# Shaping a nanobody against an Imperialibacter HPt domain-containing protein

The target is an HPt domain-containing protein from Imperialibacter, possibly just one domain of the full protein. The site in question is a mostly helical surface mixing hydrophobic, polar and charged side chains.

Target sequence: MNTAVTLEQPKPLNIDFSIYTDDDQEFKKELCLLLVDNVKELHAALQESVQAGNLATFSATCHKVAVSIDMIDDHHVNTLIEKVKDAFYAQHPLLIAQYTSRLSAALLQLVIDIEAEIAMR

Starting binder, a 125-residue nanobody: QVQLVESGGGVVQPGRSLRLSCAASGSISSFDAMGWYRQAPGKQRELVASIIVLGGWTNYADSVKGRFTISRDNSKNTMYLQMNSLKPEDTAVYYCYAKDANTDIDEFDEDYLYWGQGTQVTVSS

The predicted pose of the binder on its target:
């Protein structure tokens, strides 16, 4: 079936924020801002790699932001990262198009989701 | 409904050029890929050229590299195939295709692609 998702409504993050006290709320905000920056960097690297026709920038950026991606632990995003790598390795243009388009959308949605956590008090 | 309409086919002598067009019409939220397949009589359909919307990366069959160029006009939702230095083995029906970003494909599930009606290209002396 169609895997498209309506992408404008925030979704809950998998990160367990219940461990933060009132004094920890500034730390939560700073963490979320760091996560947003790293997700945006990964999104830009994806676009650059697709434009270049190879994974060099995307793979390097995955390594750079690995801690952030692991902390977010978004199963959908993690699956799509692997599908993009597999599609490029197979040199399959339609699968490359499919999975890079979906990962791009998923990363933009993830930014929305994290930014919504910043707005909550 | 998405409808793809090809134009620009014809009969030409070897070494000449043709430019195919594929215009998309109808209601669709986005494509993530577009391209061209061809089918010669008695042969299986083969991918000729593709373009990935994200980043604009192009890919070509080995038999046409350096001679054919795919391009896209985002403002008109139109795709082109410039075919230079045509050879008799390029004779085929050329089909444009488009892939909806919201539709999954597996390795051989081309049934989820939108297809044009085909345009005949004949290269003969």
């Amino acid at each position: 079936m169609n895997t498209a998702v309506t992408l404008e409504q925030p979704k809950p993050l998998n990160i367990d924020f219940s461990i933060y006290t009132d004094d920890d709320q500034e730390f939560k905000k700073e963490l979320c801002l760091l996560l947003v920056d790293n997700v945006k960097e990964l999104h830009a690297a994806l676009q650059e790699s697709v434009q270049a026709g190879n994974l060099a920038t995307f793979s390097a950026t995955c390594h750079k932001v690995a801690v952030s991606i692991d902390m977010i632990d978004d199963h959908h995003v993690n699956t799509l990262i692997e599908k993009v790598k597999d599609a490029f390795y197979a040199q399959h243009p339609l699968l490359i198009a499919q999975y890079t388009s979906r990962l791009s959308a998923a990363l933009l949605q993830l930014v929305i989701d994290i930014e919504a956590e910043i707005a909550m008090r | 409904q998405v409808q793809l309409v090809e134009s620009g086919g014809g009969v030409v002598q070897p070494g000449r050029s043709l430019r195919l067009s594929c215009a998309a019409s109808g209601s669709i939220s986005s494509f993530d890929a577009m391209g061209w397949y061809r089918q010669a009589p008695g042969k299986q359909r083969e991918l000729v050229a593709s373009i990935i919307v994200l980043g604009g990366w192009t890919n070509y069959a080995d038999s046409v590299k350096g001679r054919f160029t795919i391009s896209r006009d985002n403002s008109k939702n139109t795709m082109y195939l410039q075919m230079n230095s045509l050879k008799p083995e390029d004779t085929a029906v050329y089909y444009c295709y488009a892939k909806d970003a919201n539709t999954d494909i597996d390795e051989f599930d081309e049934d989820y692609l939108y297809w044009g009606q085909g345009t005949q290209v004949t290269v003969s002396s």

All structures and binding outcomes here are computational estimates, and none has been measured. Numbering runs sequentially along each chain, without an antibody numbering scheme. Residues belong to the binder unless marked as the target's, and each mutant is built on, and compared with, the best design so far.

## The three CDRs and the target helices

D32S in CDR1 with Y97F in CDR3 leaves predicted binding about where it is. Neither this mutant nor the starting design can be placed reliably on the target, so there are no contacts to compare. The starting design stays.

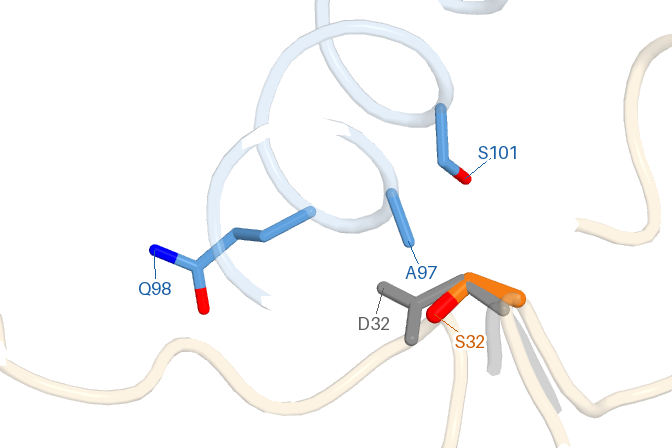
D32S near target A97, Q98 and S101, with the old side chain in gray, the new one in orange and target residues in blue. Each close-up shows one of several predicted models, with close polar atoms joined by dashes; the text goes by what most predictions agree on, which may be fewer bonds.

The complex bearing G55W in CDR2 and I105L in CDR3 is predicted to be tighter. The binder now has a defined position. W55 lies against target L46, Q47, V50, T100 and S104 and hydrogen bonds to that threonine, while L105 meets target L94 and L95 and makes a backbone hydrogen bond to target Q98. An indole can plausibly bridge two helices where glycine offers no side chain, but the substitutions arrive together and share the credit. Both carry forward.

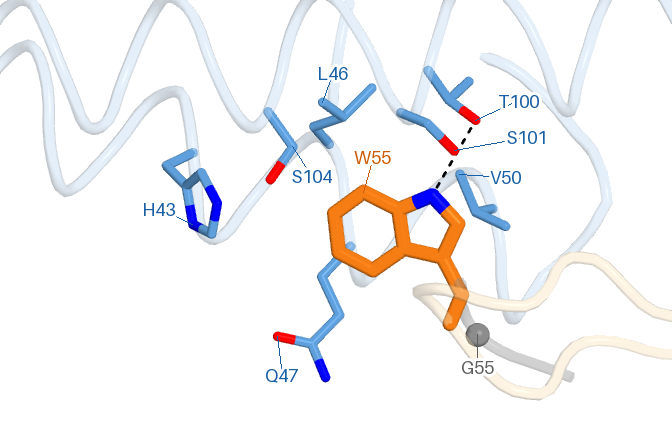
G55W among target L46, Q47, V50, T100 and S104.

If the binder takes on W55Q and D104V, its engagement is expected to suffer. Its placement becomes uncertain again. Glutamine lacks the broad ring of W55, and valine cannot replace the salt bridge from D104 in CDR3 to target R102, so either loss could be responsible. Neither substitution is kept.

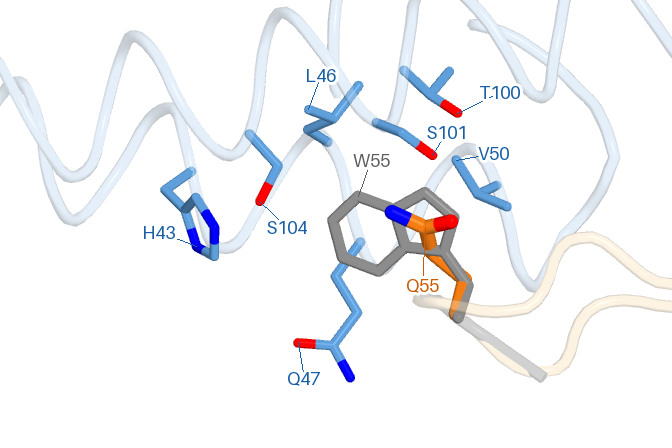
W55Q laid onto the earlier design's pose, with target L46, Q47, V50 and T100.

The F108Y mutant is predicted to associate about as readily as the best design so far. Neither ring at this CDR3 position makes lasting contact with the target, which may be why the added hydroxyl matters little. A backbone hydrogen bond from A101 to target R102 disappears at no evident cost. The mutant is set aside.

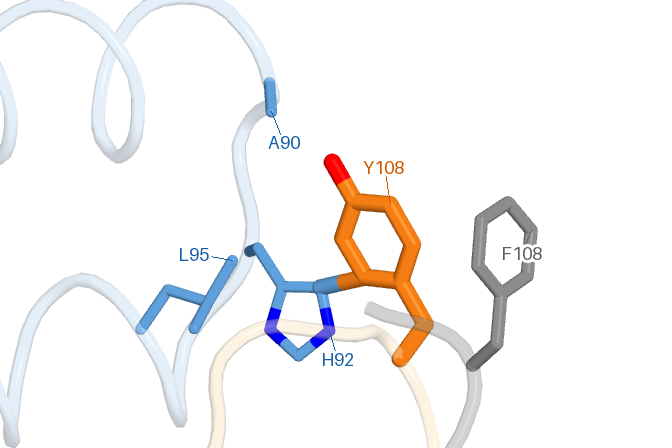
F108Y with target A90, H92 and L95.

W55S with W57F, both in CDR2, comes out as strongly affinity-reducing in the prediction. Beforehand, W57 rests on target V50 and Q51 and hydrogen bonds to the backbone of that valine. Phenylalanine has no such donor, and serine gives up most of the surface W55 provides. No dependable binding mode remains, and the pair is dropped.

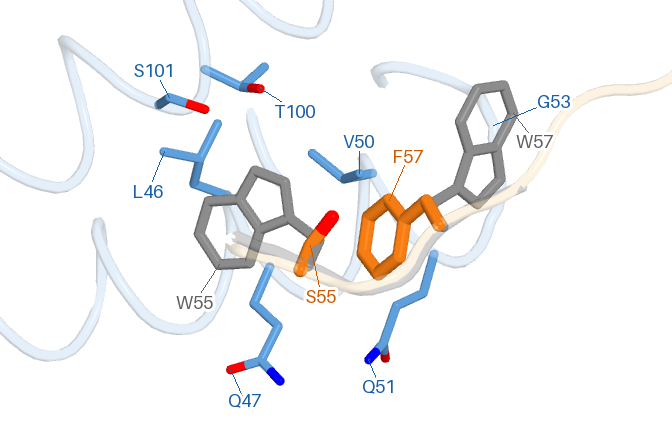
W55S and W57F laid onto the earlier design's pose, with target Q47, V50, Q51 and T100.

## CDR1 and CDR3 along target L94 to R102

With D32F, K99T, T103N and D104L together, predicted binding goes down sharply. In the parent, D32 sits against target A97, K99 hydrogen bonds to target Q98, and T103 and D104 hold target R102 through a backbone hydrogen bond and a salt bridge, respectively. Removing K99 might ease repulsion with that arginine, but the mutant has no clear placement, and blame cannot be divided among its substitutions. None is kept.

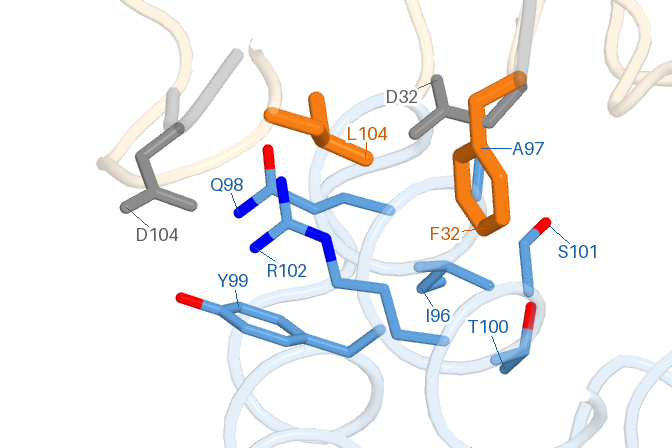
D32F and D104L laid onto the earlier design's pose, with target A97, Q98, S101 and R102.

The complex carrying A33M in CDR1 and L113I in CDR3 is modelled as looser. A33 only grazes target L94 and A97, while L113 leans on the same leucine. A longer side chain at 33 or earlier branching at 113 may disturb that fit, though the mutant's position is too uncertain to tell. Both are discarded.

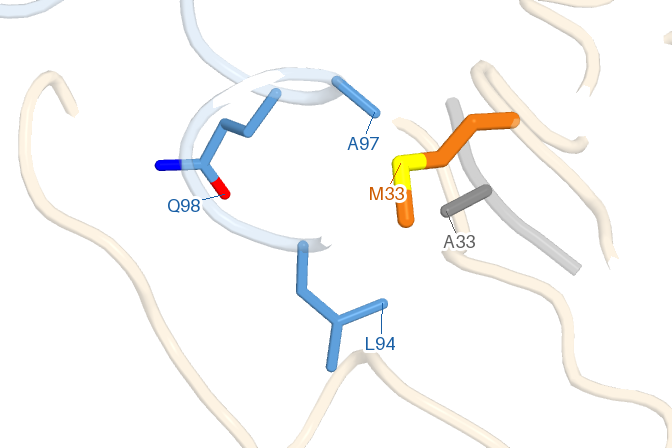
A33M beside target L94, A97 and Q98.

Give the binder T103I and its engagement is expected to be preserved. Isoleucine keeps the hydrogen bond to target R102, which makes sense for a bond formed by the binder's backbone. The threonine hydroxyl appears dispensable, but the best design so far stays as it is.

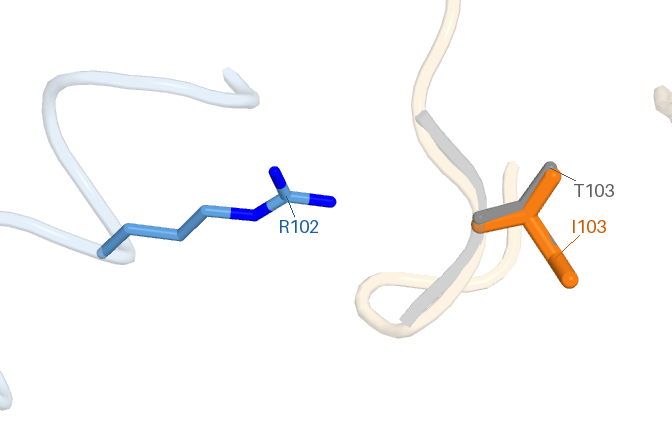
T103I beside target R102.

The mutant combining N102F and L113Y in CDR3 is predicted to associate far less readily. N102 originally just brushes target R102, and L113 contacts target L94. With aromatic rings at both positions, the binder finds no convincing placement. Crowding is one possible reason, and the pair is dropped.

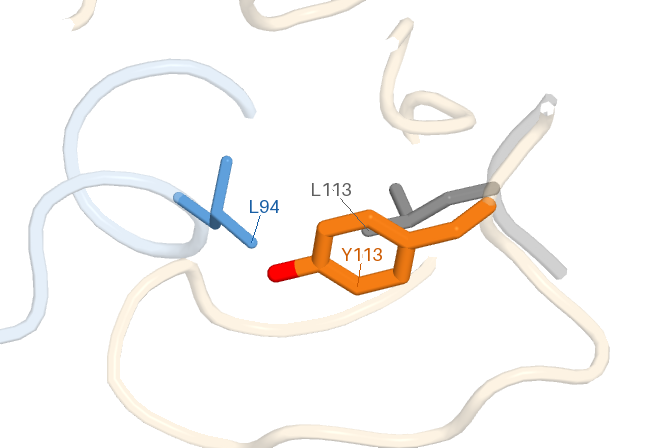
L113Y laid onto the earlier design's pose, with target L94.

D32S with T103H is computed to be strongly affinity-reducing. The parent's contacts, D32 with target A97 and the T103 backbone with target R102, can no longer be traced because the binding mode is unclear. Position 103 tolerates isoleucine, but that does not clear histidine, so either substitution may be at fault. Neither carries forward.

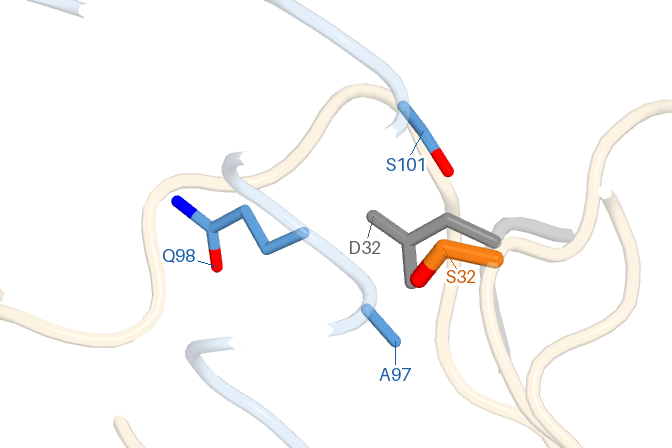
D32S with target A97, Q98 and S101.

## CDR2 at target V50 and Q51

With W57K alone, predicted binding goes up by a large margin. Lysine keeps the contacts with target V50 and Q51, but its hydrogen bond goes to the backbone of target Q51 instead of target V50. W55 also gains a backbone hydrogen bond to target Q51. A slim, flexible chain with a donor at its tip probably lets the loop settle better against the helix. This becomes the best design so far.

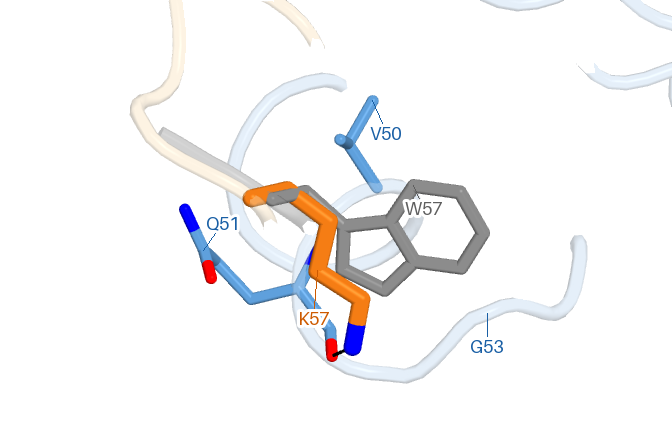
W57K with target V50, Q51 and G53.

## CDR1 and its neighbors at target L94 and A97

The complex bearing only D32S is predicted to be much looser. Aspartate lightly touches target A97, Q98 and S101, whereas serine settles against target A97, and K99 stops resting on target Q98. Those changes hardly explain so large a drop. The aspartate may help position nearby side chains, a role that could go unnoticed in the starting design, which has no defined interface to lose. D32 stays.

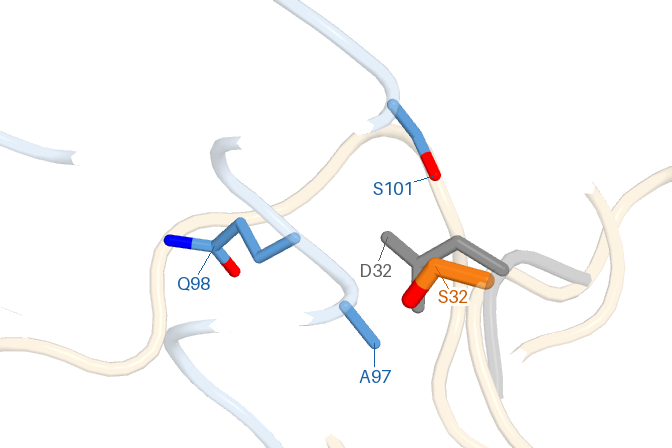
D32S alongside target A97, Q98 and S101.

If the binder takes on A33L and T103H, its engagement is expected to be impaired. L33 makes fuller contact with target L94 and A97, but Y97 loses its hold on that leucine. H103 only skims target Q98 and R102, without the backbone hydrogen bond. Filling one space may displace a useful neighbor, though neither substitution is isolated. Both are left behind.

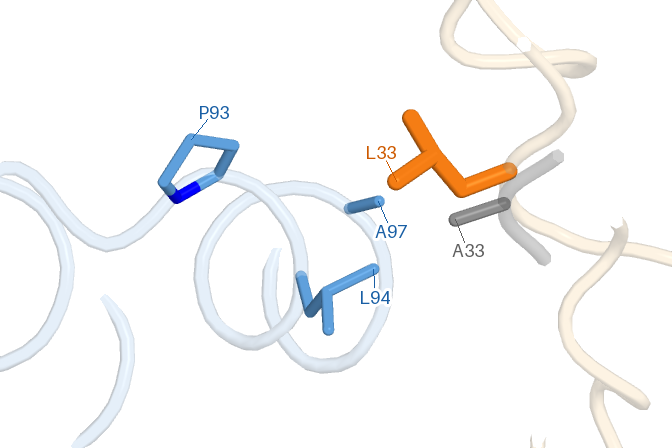
A33L beside target P93, L94 and A97.

The mutant with A33G and Y97G is predicted to associate far less readily. G33 keeps alanine's faint contacts, but G97 scarcely reaches target L94, which the tyrosine had covered. A new contact between D32 and target Q98 does not make up the difference. Lost packing and a floppier backbone are both plausible causes, and the pair is dropped.

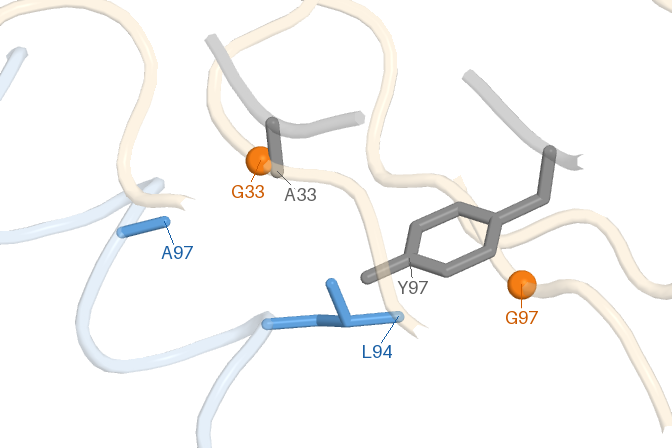
A33G and Y97G with target L94 and A97.

## CDR2 and CDR3 across the site

The combination of D32N, I52L, K57Q and T103Y is modelled as strongly affinity-reducing. In the parent, I52 in CDR2 rests on target A97, which D32 also brushes, K57 bonds to the backbone of target Q51, and the T103 backbone bonds to target R102. The mutant cannot be positioned with confidence, so no single cause stands out. Nothing is kept.

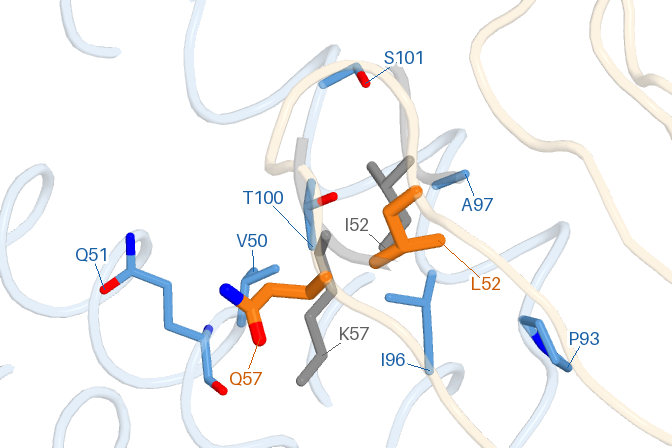
I52L and K57Q with target V50, Q51, I96 and A97.

With W55F and K57Y, predicted binding falls steeply. F55 still meets target Q47, V50 and T100 and keeps its backbone bond to target Q51, but loses target L46 and S104 and the hydrogen bond to target T100. Y57 stays on target V50 and Q51 without lysine's hydrogen bond. Aromatic packing alone seems insufficient here, and W55 and K57 remain.

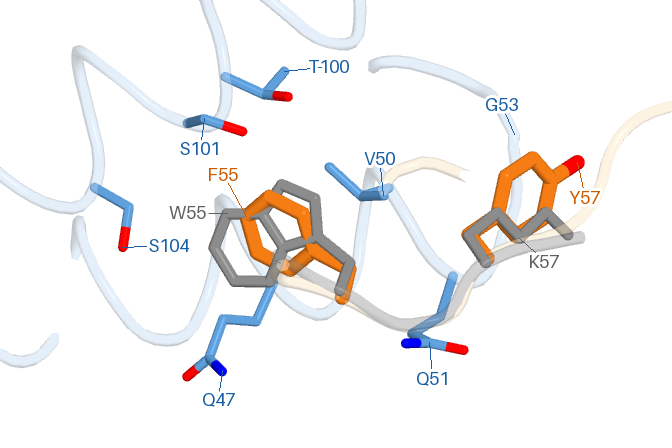
W55F and K57Y with target Q47, V50, Q51, T100 and S104.

The complex bearing L54I, N102K, T103I and F108Y is predicted to be tighter. In CDR2, I54 contacts target S101 as leucine did. K102 still only grazes target R102, I103 trades its backbone hydrogen bond for light contact with target Q98 and R102, and Y108 has no persistent partner. Elsewhere, D106 gains packing against target Y99, and E110 replaces L113 against target L94. This suggests a CDR3 rearrangement, which cannot be credited to any one substitution. All four are kept.

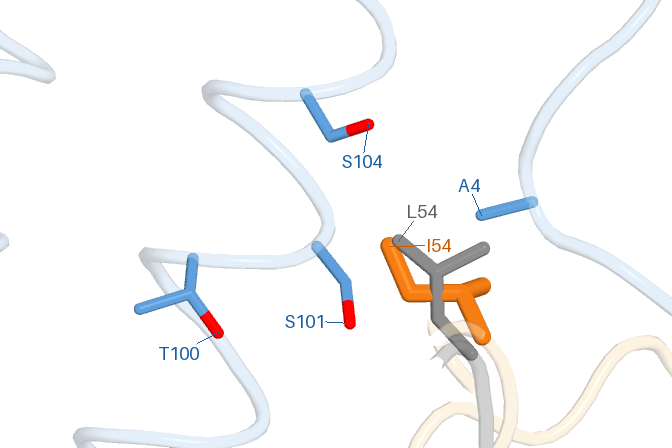
L54I with target T100, S101 and S104.

## The whole interface

That mutant is the best design overall, predicted to bind far better than the start. It carries L54I, G55W, W57K, N102K, T103I, I105L and F108Y.

Final sequence: QVQLVESGGGVVQPGRSLRLSCAASGSISSFDAMGWYRQAPGKQRELVASIIVIWGKTNYADSVKGRFTISRDNSKNTMYLQMNSLKPEDTAVYYCYAKDAKIDLDEYDEDYLYWGQGTQVTVSS

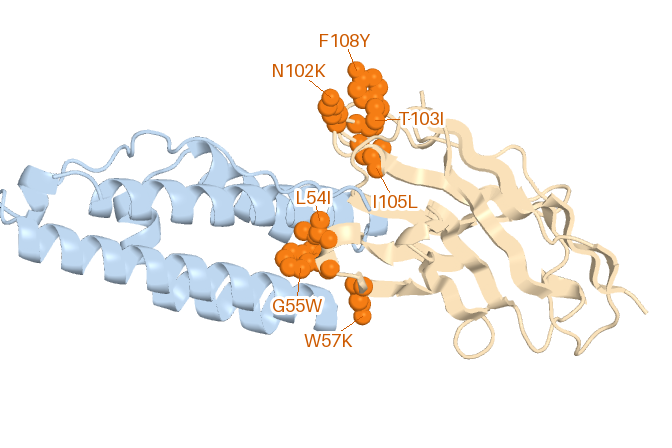
The final complex, with the target in pale blue, the binder in pale orange and side chains that differ from the start as orange spheres.

In CDR2, the predictions favor tryptophan at 55, broad enough to span target H43, L46, Q47, V50, T100 and S104 while hydrogen bonding to the threonine. Beside it they favor lysine at 57, a flexible donor that reaches the backbone of target Q51. Aliphatic side chains continue the interface, with I52 on target A97, I54 on target S101 and framework L47 on target P93.

In CDR3, the favored design surrounds target L94 with Y97, L105 and E110, and hydrogen bonds to target Q98 through K99, D104 and the L105 backbone. Acidic side chains answer the positive charges: D104 pairs with target R102, which the A101 backbone also holds, and D106 pairs with target K83 while hydrogen bonding to target Y99.

The predictions also favor keeping aspartate at 32, however light its contacts look, and alanine at 33. They argue against shrinking W55, stripping the ring from Y97, making D104 hydrophobic, replacing L113, or putting histidine or tyrosine at 103, although those warnings, like the preference at 33, rest on mutants with several substitutions.